# Shaping a minibinder against a Chloroflexota phosphatase-domain protein

A tyrosine projecting from a loop marks this site on the target, a phosphotyrosine protein phosphatase I domain-containing protein from Chloroflexota. Every structure and outcome described here was computed, and none was measured.

Target sequence: MPSVLFVCTGNLHRSPMAEYFFKDKIGQNPAWQIASAGTYTRNGLPTTPEVITVMNQYGINARNHRSQEINRILLENYNLILCLASNHKEALQAEFPDLAERIFLLSEMGGKTVDVEDPIGGPMLEFQAAAREINEYLTTGFERIVELAG

Starting minibinder, 73 residues: MSRRVRELLIRYARAAVYYLKVVLGDDDDEDDLYEEAVEFFLEAIRRNPENLDSEFFMIVFQRFLDYRRRKRQ

Predicted structure:
Amino acid sequence: MPSVLFVCTGNLHRSPMAEYFFKDKIGQNPAWQIASAGTYTRNGLPTTPEVITVMNQYGINARNHRSQEINRILLENYNLILCLASNHKEALQAEFPDLAERIFLLSEMGGKTVDVEDPIGGPMLEFQAAAREINEYLTTGFERIVELAG
Amino acid sequence: MSRRVRELLIRYARAAVYYLKVVLGDDDDEDDLYEEAVEFFLEAIRRNPENLDSEFFMIVFQRFLDYRRRKRQ
Repeated sequence: MPSVLFVCTGNLHRSPMAEYFFKDKIGQNPAWQIASAGTYTRNGLPTTPEVITVMNQYGINARNHRSQEINRILLENYNLILCLASNHKEALQAEFPDLAERIFLLSEMGGKTVDVEDPIGGPMLEFQAAAREINEYLTTGFERIVELAG
Repeated sequence: MSRRVRELLIRYARAAVYYLKVVLGDDDDEDDLYEEAVEFFLEAIRRNPENLDSEFFMIVFQRFLDYRRRKRQ
């Protein structure tokens, strides 16, 4: 069963955007397991109105997102783990070295090594830039993501 | 305190007030919540003055939300 987990720190802005963009690209395909999580967060927090607004501009409804914190059981359920920033990747690889070969930076899927900045507390323009950047990485890296997730 | 650290503090304090008031139903005055968030972040910085990046601030942000929830119970 193809599976991918998107990870950032809070699971409030960046990884929910990635999750929902990727779900949209796959199109409601029940064979796929697609989720997002945070390295340090509480369960059950919704995303912010800025993310909801930006995702709506792409025709995507993210209002039902609820944050969840990573744990070993969650990570083991996914063939591919895509981190929004290098510090997430490094932290997960250090804590879960046996899972290290599943863990990549999102931008690496398209041949780059670039972090996505957290737009938290910033202006709408920064949320729009983060969404555009994430969507570009998912587009350029789509074929490799599908290969590694499955 | 560097300009980058000050900017992160302001951004995360603003976000904390949003989540407390809108999501978690904290009825305290917005300006008081903001000031309390700033004080909480400054104390965290004093205790761990190195590696003050976005991840550090997200961790302290989550701790502040938990702190306010417990205080109100």

The binder's first helix lay against the target loops carrying Pro46 and Ile120, while its third helix met target Thr9, Leu12, Tyr40 and Arg42. Each variant was made from and compared with the reference, meaning the best design up to that point. Replacements were carried forward only where stated.

## Around target Ile120, Leu12 and Leu45

With lysine in place of Arg11 and glutamate in place of Ala15, the first variant ranked far lower and had no reliable pose. On the first helix, Arg11 had formed a salt bridge with target Glu126, and Ala15 had rested on target Ile120. A shorter cation or a carboxylate beside a hydrophobic group could each have been responsible.

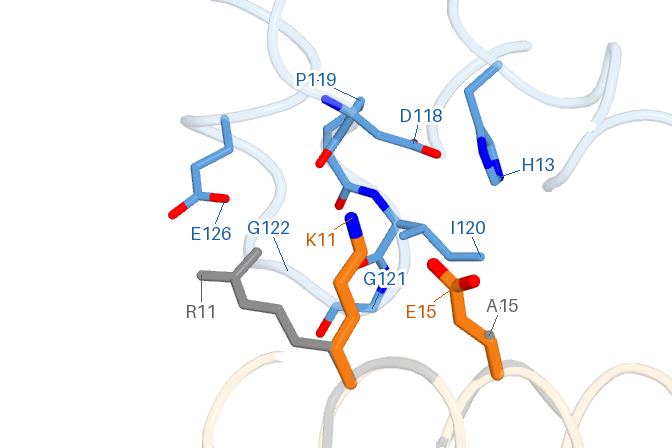
Lysine and glutamate in place of Arg11 and Ala15, overlaid on the reference pose near target Ile120 and Glu126, with old side chains gray, new ones orange and target residues blue. These views use one predicted model apiece and draw its polar contacts as dashes; only those that persist from model to model count as bonds in the text.

Tyrosine in place of Phe61 came out far behind in the prediction, with no dependable binding geometry. This third-helix ring had lain against target Leu12. Tyrosine adds only a hydroxyl, which suggests that the spot lacked either room or a hydrogen-bond partner for it.

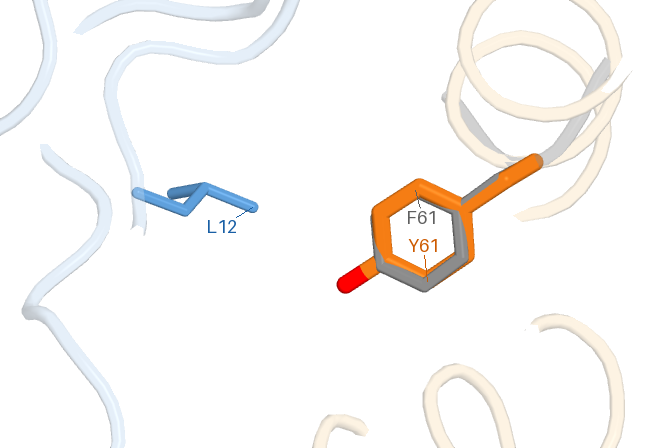
Tyrosine in place of Phe61, overlaid on the reference pose beside target Leu12.

Methionine in place of Leu24 ranked about level with the reference. The leucine had only grazed target Arg42 and Leu45, so little was apparently lost when methionine made no lasting contact.

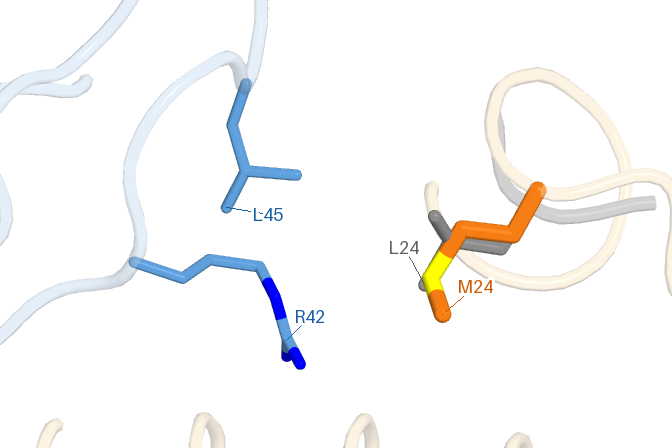
Methionine in place of Leu24, near target Arg42 and Leu45.

Isoleucine in place of Ala13, with arginine in place of Val22, ranked higher and gave a new reference. Neither first-helix position held a steady target contact before or after. Elsewhere, binder Arg11 gained hydrogen bonds to the backbone of target Pro119 and Ile120, and binder Tyr18 gained one to target Glu50, although binder Met58 and Asp66 lost contacts. The benefit was probably indirect and could not be assigned to either replacement.

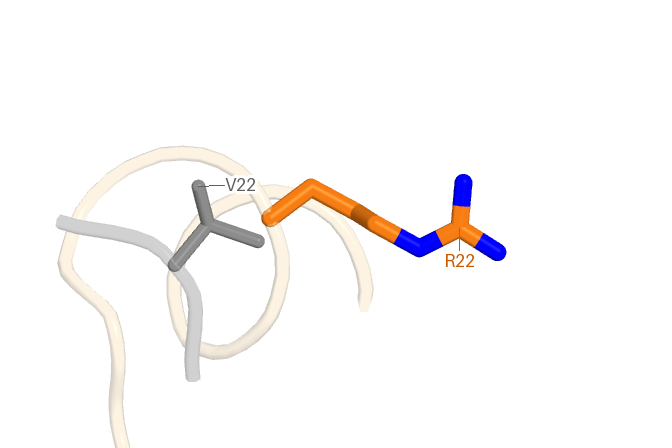
Arginine in place of Val22, with no target residue close enough to be drawn.

## Target Thr9, Asn87 and the flanking glutamates

A variant with threonine in place of Tyr18 and asparagine in place of both Glu55 and Phe61 ranked far lower and could not be placed with confidence. Tyr18 had hydrogen-bonded to target Glu50, and Glu55 to target Thr9 and Asn87, while Phe61 had covered target Leu12 and Ile120. The shorter side chains may have failed to reach these partners.

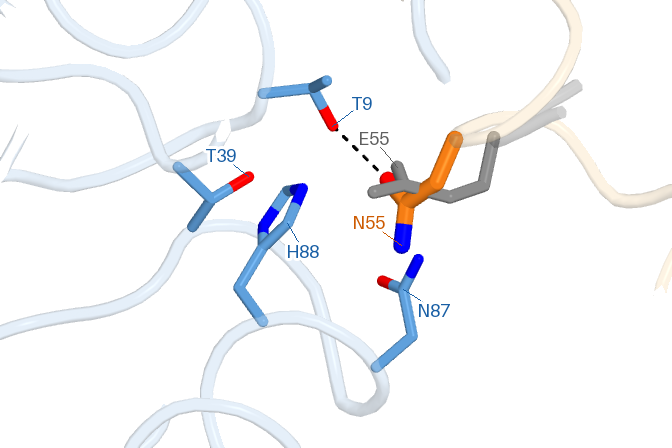
Asparagine in place of Glu55, near target Thr9 and Asn87.

Glycine in place of both Arg11 and Arg69, with tyrosine in place of Phe61, was expected to give a much weaker binder, and its pose was uncertain. Glycine removed the side chain that had linked position 11 to the target backbone and Glu126, and it generally destabilizes helices. Arg69 had sat against the like-charged target Arg42, but any relief there could have been masked, since Tyr61 alone had been very costly.

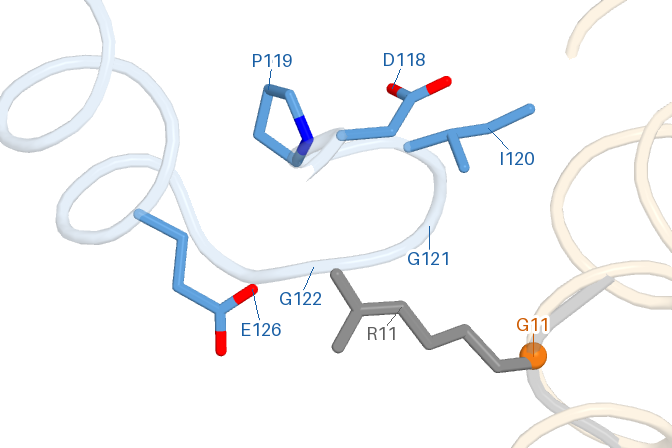
Glycine in place of Arg11, overlaid on the reference pose near target Pro119, Ile120 and Glu126.

Tyrosine in place of Met58 ranked far lower, leaving no trustworthy pose. The flexible methionine had fitted against target Thr9 and Ile120, where a broad, rigid ring probably lacked space.

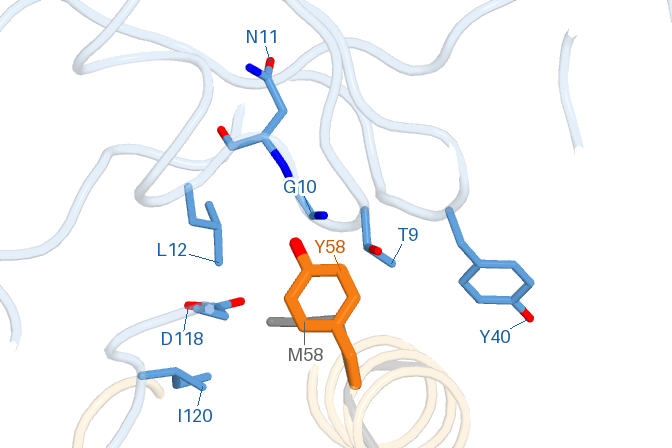
Tyrosine in place of Met58, overlaid on the reference pose near target Thr9, Leu12 and Ile120.

Histidine in place of Tyr18, together with tyrosine in place of Met58, also came out far behind in the prediction, without a settled pose. The tyrosine hydrogen bond to target Glu50 was given up, but Tyr58 could explain the result alone, so little was learned about histidine.

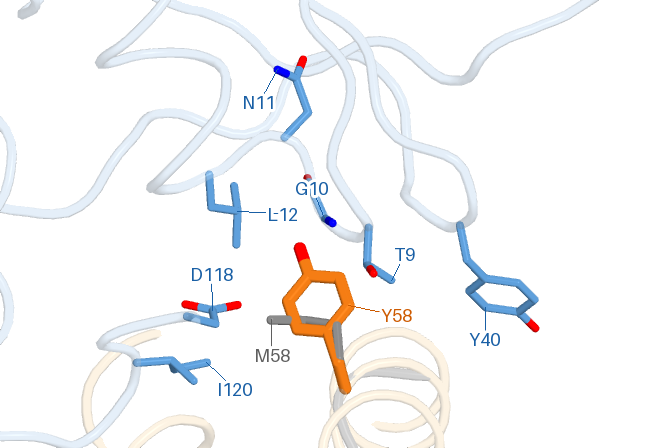
Tyrosine in place of Met58 in the double variant, overlaid on the reference pose near target Thr9 and Ile120.

The next variant had glutamate in place of Arg11, arginine in place of Tyr18 and histidine in place of Glu55, and it ranked far lower. No convincing pose emerged. All three original side chains had hydrogen-bonded to the target, and the charge reversal at position 11 may have turned attraction to target Glu126 into repulsion.

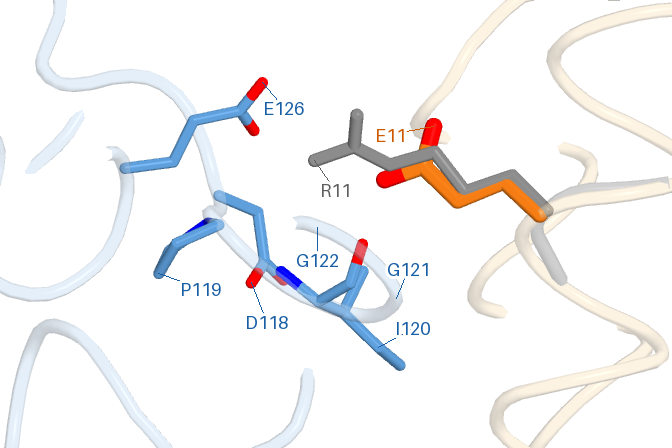
Glutamate in place of Arg11, overlaid on the reference pose near target Ile120 and Glu126.

Methionine in place of Ile59 was expected to make a weaker binder. Both side chains leaned on target Tyr40, but binder Arg11 lost its hydrogen bonds to the target backbone and binder Tyr18 its bond to target Glu50. Branched isoleucine may have seated the binder in a way that favored those distant contacts.

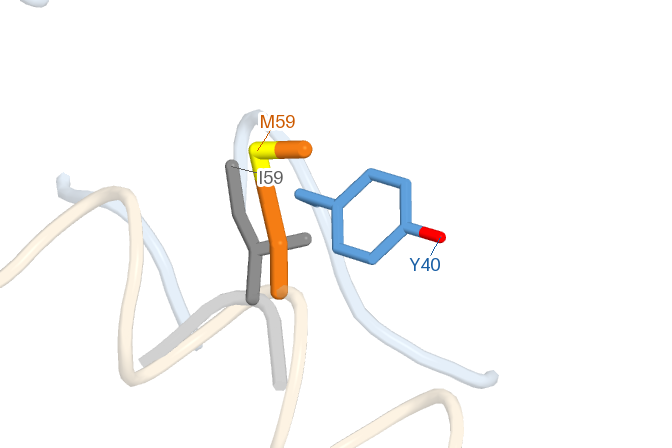
Methionine in place of Ile59, beside target Tyr40.

With methionine in place of Leu24 and arginine in place of Glu55, the design ranked lower. Position 24 lost its packing against target Leu45, and Arg55 touched target Asn87 without the glutamate's hydrogen bonds to that residue and Thr9. Because Met24 had been neutral in an earlier background, the loss of an acceptor at position 55 seemed the likelier cause.

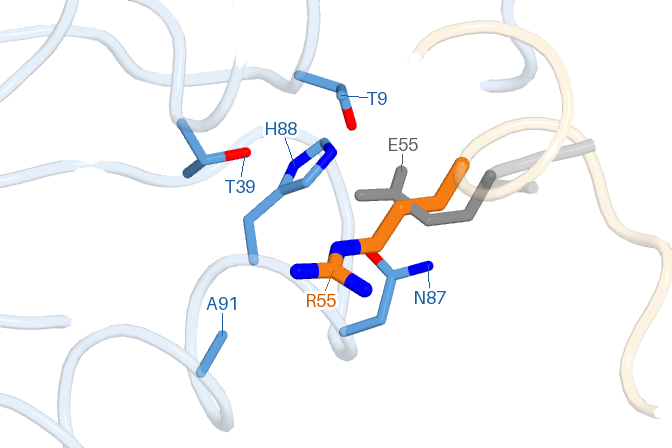
Arginine in place of Glu55, near target Thr9, Asn87 and His88.

## Along the target loop from Tyr40 to Arg42

Isoleucine in place of Arg69 came out ahead in the prediction and was carried into the reference. Late in the third helix, it kept the packing against target Arg42 without the positive charge, and binder Asp66 regained a salt bridge to that residue. Reduced repulsion was a plausible reason, even though binder Arg70 now lay near the same arginine.

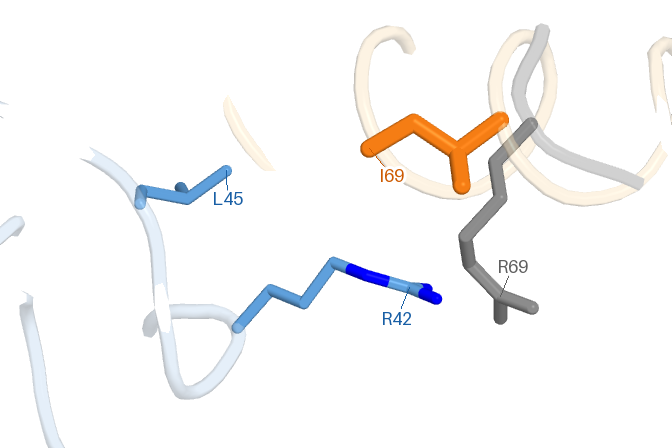
Isoleucine in place of Arg69, near target Arg42 and Leu45.

Leucine in place of Ala15, with valine in place of both Tyr18 and Ile69, ranked far lower. Leu15 still met target Ile120 and Val69 still met target Arg42, but Val18 no longer reached target Glu50. Binder Phe61 also parted from target Ile120, perhaps because the larger leucine crowded it, though the three effects could not be separated.

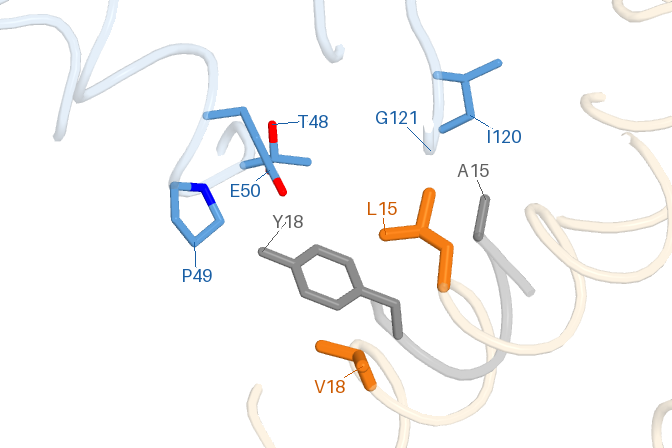
Leucine in place of Ala15 and valine in place of Tyr18, near target Glu50 and Ile120.

Aspartate in place of Arg63 left the ranking essentially unchanged and was not kept. Both residues touched target Tyr40 and hydrogen-bonded to it, so that contact apparently tolerated either charge.

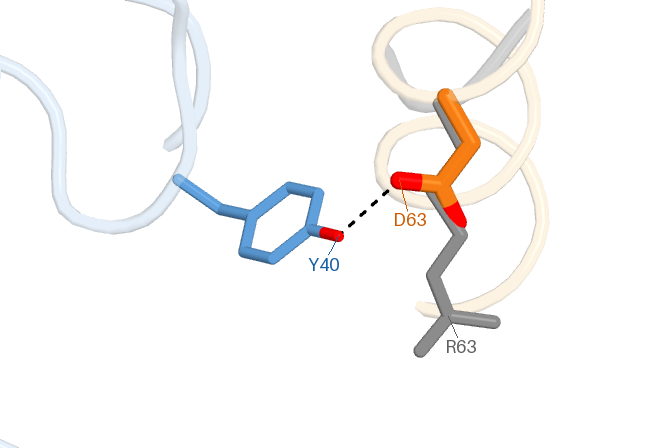
Aspartate in place of Arg63, beside target Tyr40.

A variant combining isoleucine in place of Tyr18, threonine in place of Ile59 and tyrosine in place of Ile69 came out behind in the prediction. Positions 59 and 69 stayed against target Tyr40 and Arg42, respectively, whereas Ile18 lost touch with target Glu50. Binder Glu55 also lost its hydrogen bond to target Asn87, and binder Asp66 its salt bridge. Any of these losses may have contributed.

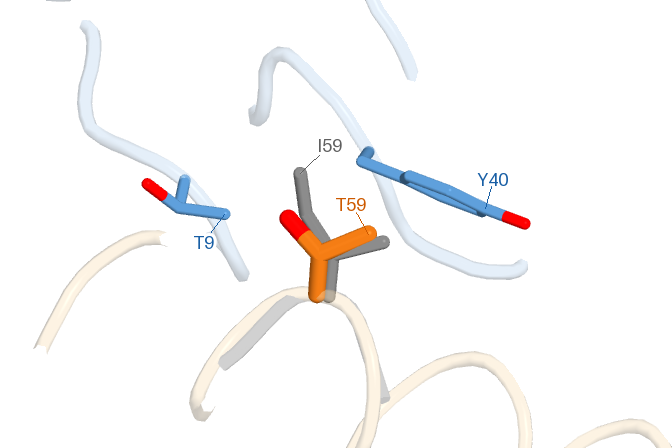
Threonine in place of Ile59, near target Thr9 and Tyr40.

Isoleucine in place of both Gln62 and Leu65, with aspartate in place of Arg63, was expected to give a stronger binder and became the reference. Ile62 lay against target Tyr40 and Thr41, though without the glutamine's hydrogen bond to the latter. Asp63 preserved the contacts with target Tyr40, and position 65 still only brushed target Leu45. Nonpolar packing at position 62 might explain the gain, but no variant isolated it.

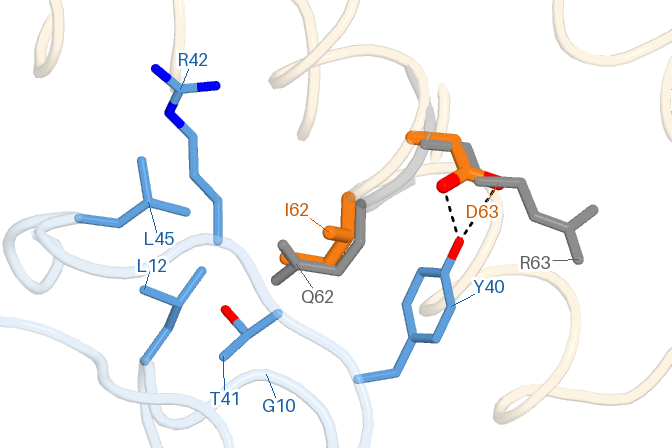
Isoleucine in place of Gln62 and aspartate in place of Arg63, near target Tyr40, Thr41 and Arg42.

Serine in place of Glu55, with arginine in place of Ile69, ranked lower. Serine kept a hydrogen bond to target Asn87 but lost target Thr9, while Arg69 settled on target Leu45 instead of Arg42. Either the shorter reach or the restored positive charge could have been costly.

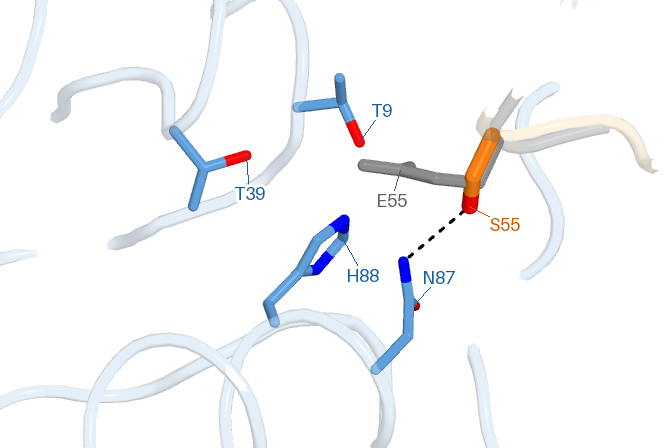
Serine in place of Glu55, near target Thr9 and Asn87.

Methionine in place of Arg70 came out about even in the prediction. It removed a positive charge near target Arg42 and made only a glancing contact, suggesting that this repulsion had mattered little.

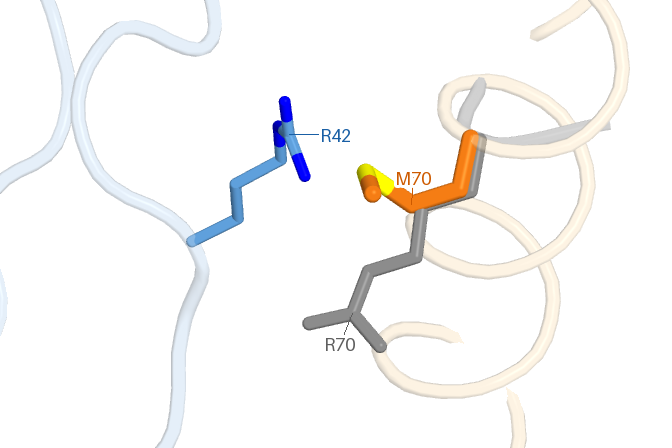
Methionine in place of Arg70, near target Arg42.

Aspartate in place of the binder's own Glu50, with asparagine in place of Asp66, ranked about the same as the reference. Position 50, in a binder loop, had no persistent target contact in either form. Asn66 touched target Arg42 and hydrogen-bonded to it, which seemed to compensate for the lost salt bridge.

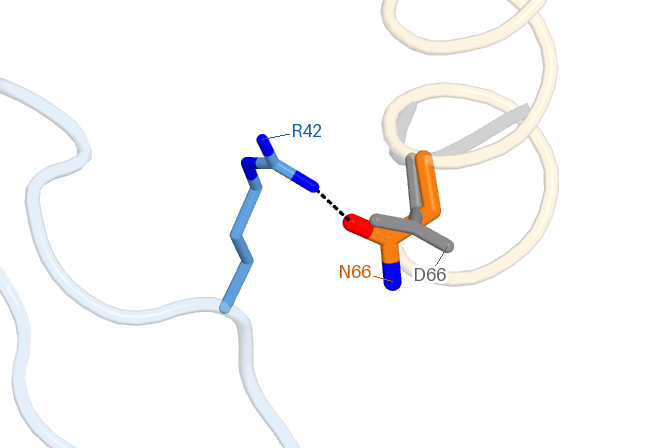
Asparagine in place of Asp66, beside target Arg42.

## The whole interface

The best design overall carried Ile13, Arg22, Ile62, Asp63, Ile65 and Ile69. It ranked far higher than the starting minibinder, and its interface was predicted with confidence.

Final sequence: MSRRVRELLIRYIRAAVYYLKRVLGDDDDEDDLYEEAVEFFLEAIRRNPENLDSEFFMIVFIDFIDYRIRKRQ

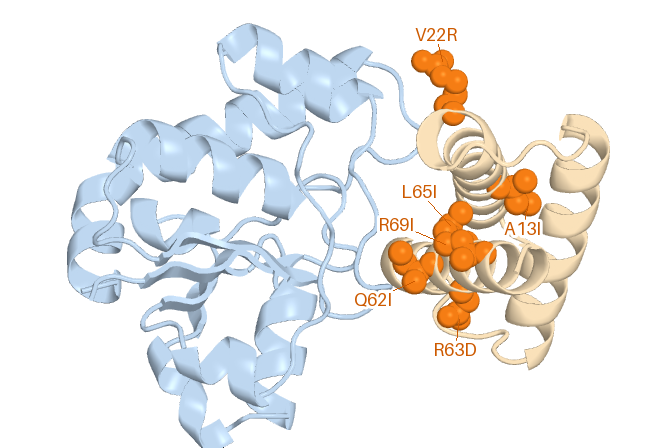
The final complex, with the target pale blue, the binder pale orange and side chains that differ from the start as orange spheres.

On the binder's first helix, the predictions favored arginine at position 11 for target Glu126 and the nearby loop backbone, a small alanine at 15 against target Ile120, and tyrosine at 18 for target Glu50. These preferences all came from combined replacements. Binder Tyr12, Tyr19 and Val23 also lined the interface but were never varied.

On the third helix, the clearest predicted preferences were flexible methionine at 58 against target Thr9 and Ile120, phenylalanine at 61 against target Leu12, and, less sharply, isoleucine at 59 on target Tyr40. The best design also had a long hydrogen-bond acceptor at 55 for target Thr9 and Asn87, a nonpolar side chain at 62 for target Tyr40, and uncharged isoleucine at 69 beside target Arg42. Binder positions 24, 63, 66 and 70 tolerated the alternatives tried. The predictions argued against tyrosine at 58 or 61, arginine at 69, and combinations that gave up the hydrogen bonds of binder Arg11, Tyr18 or Glu55.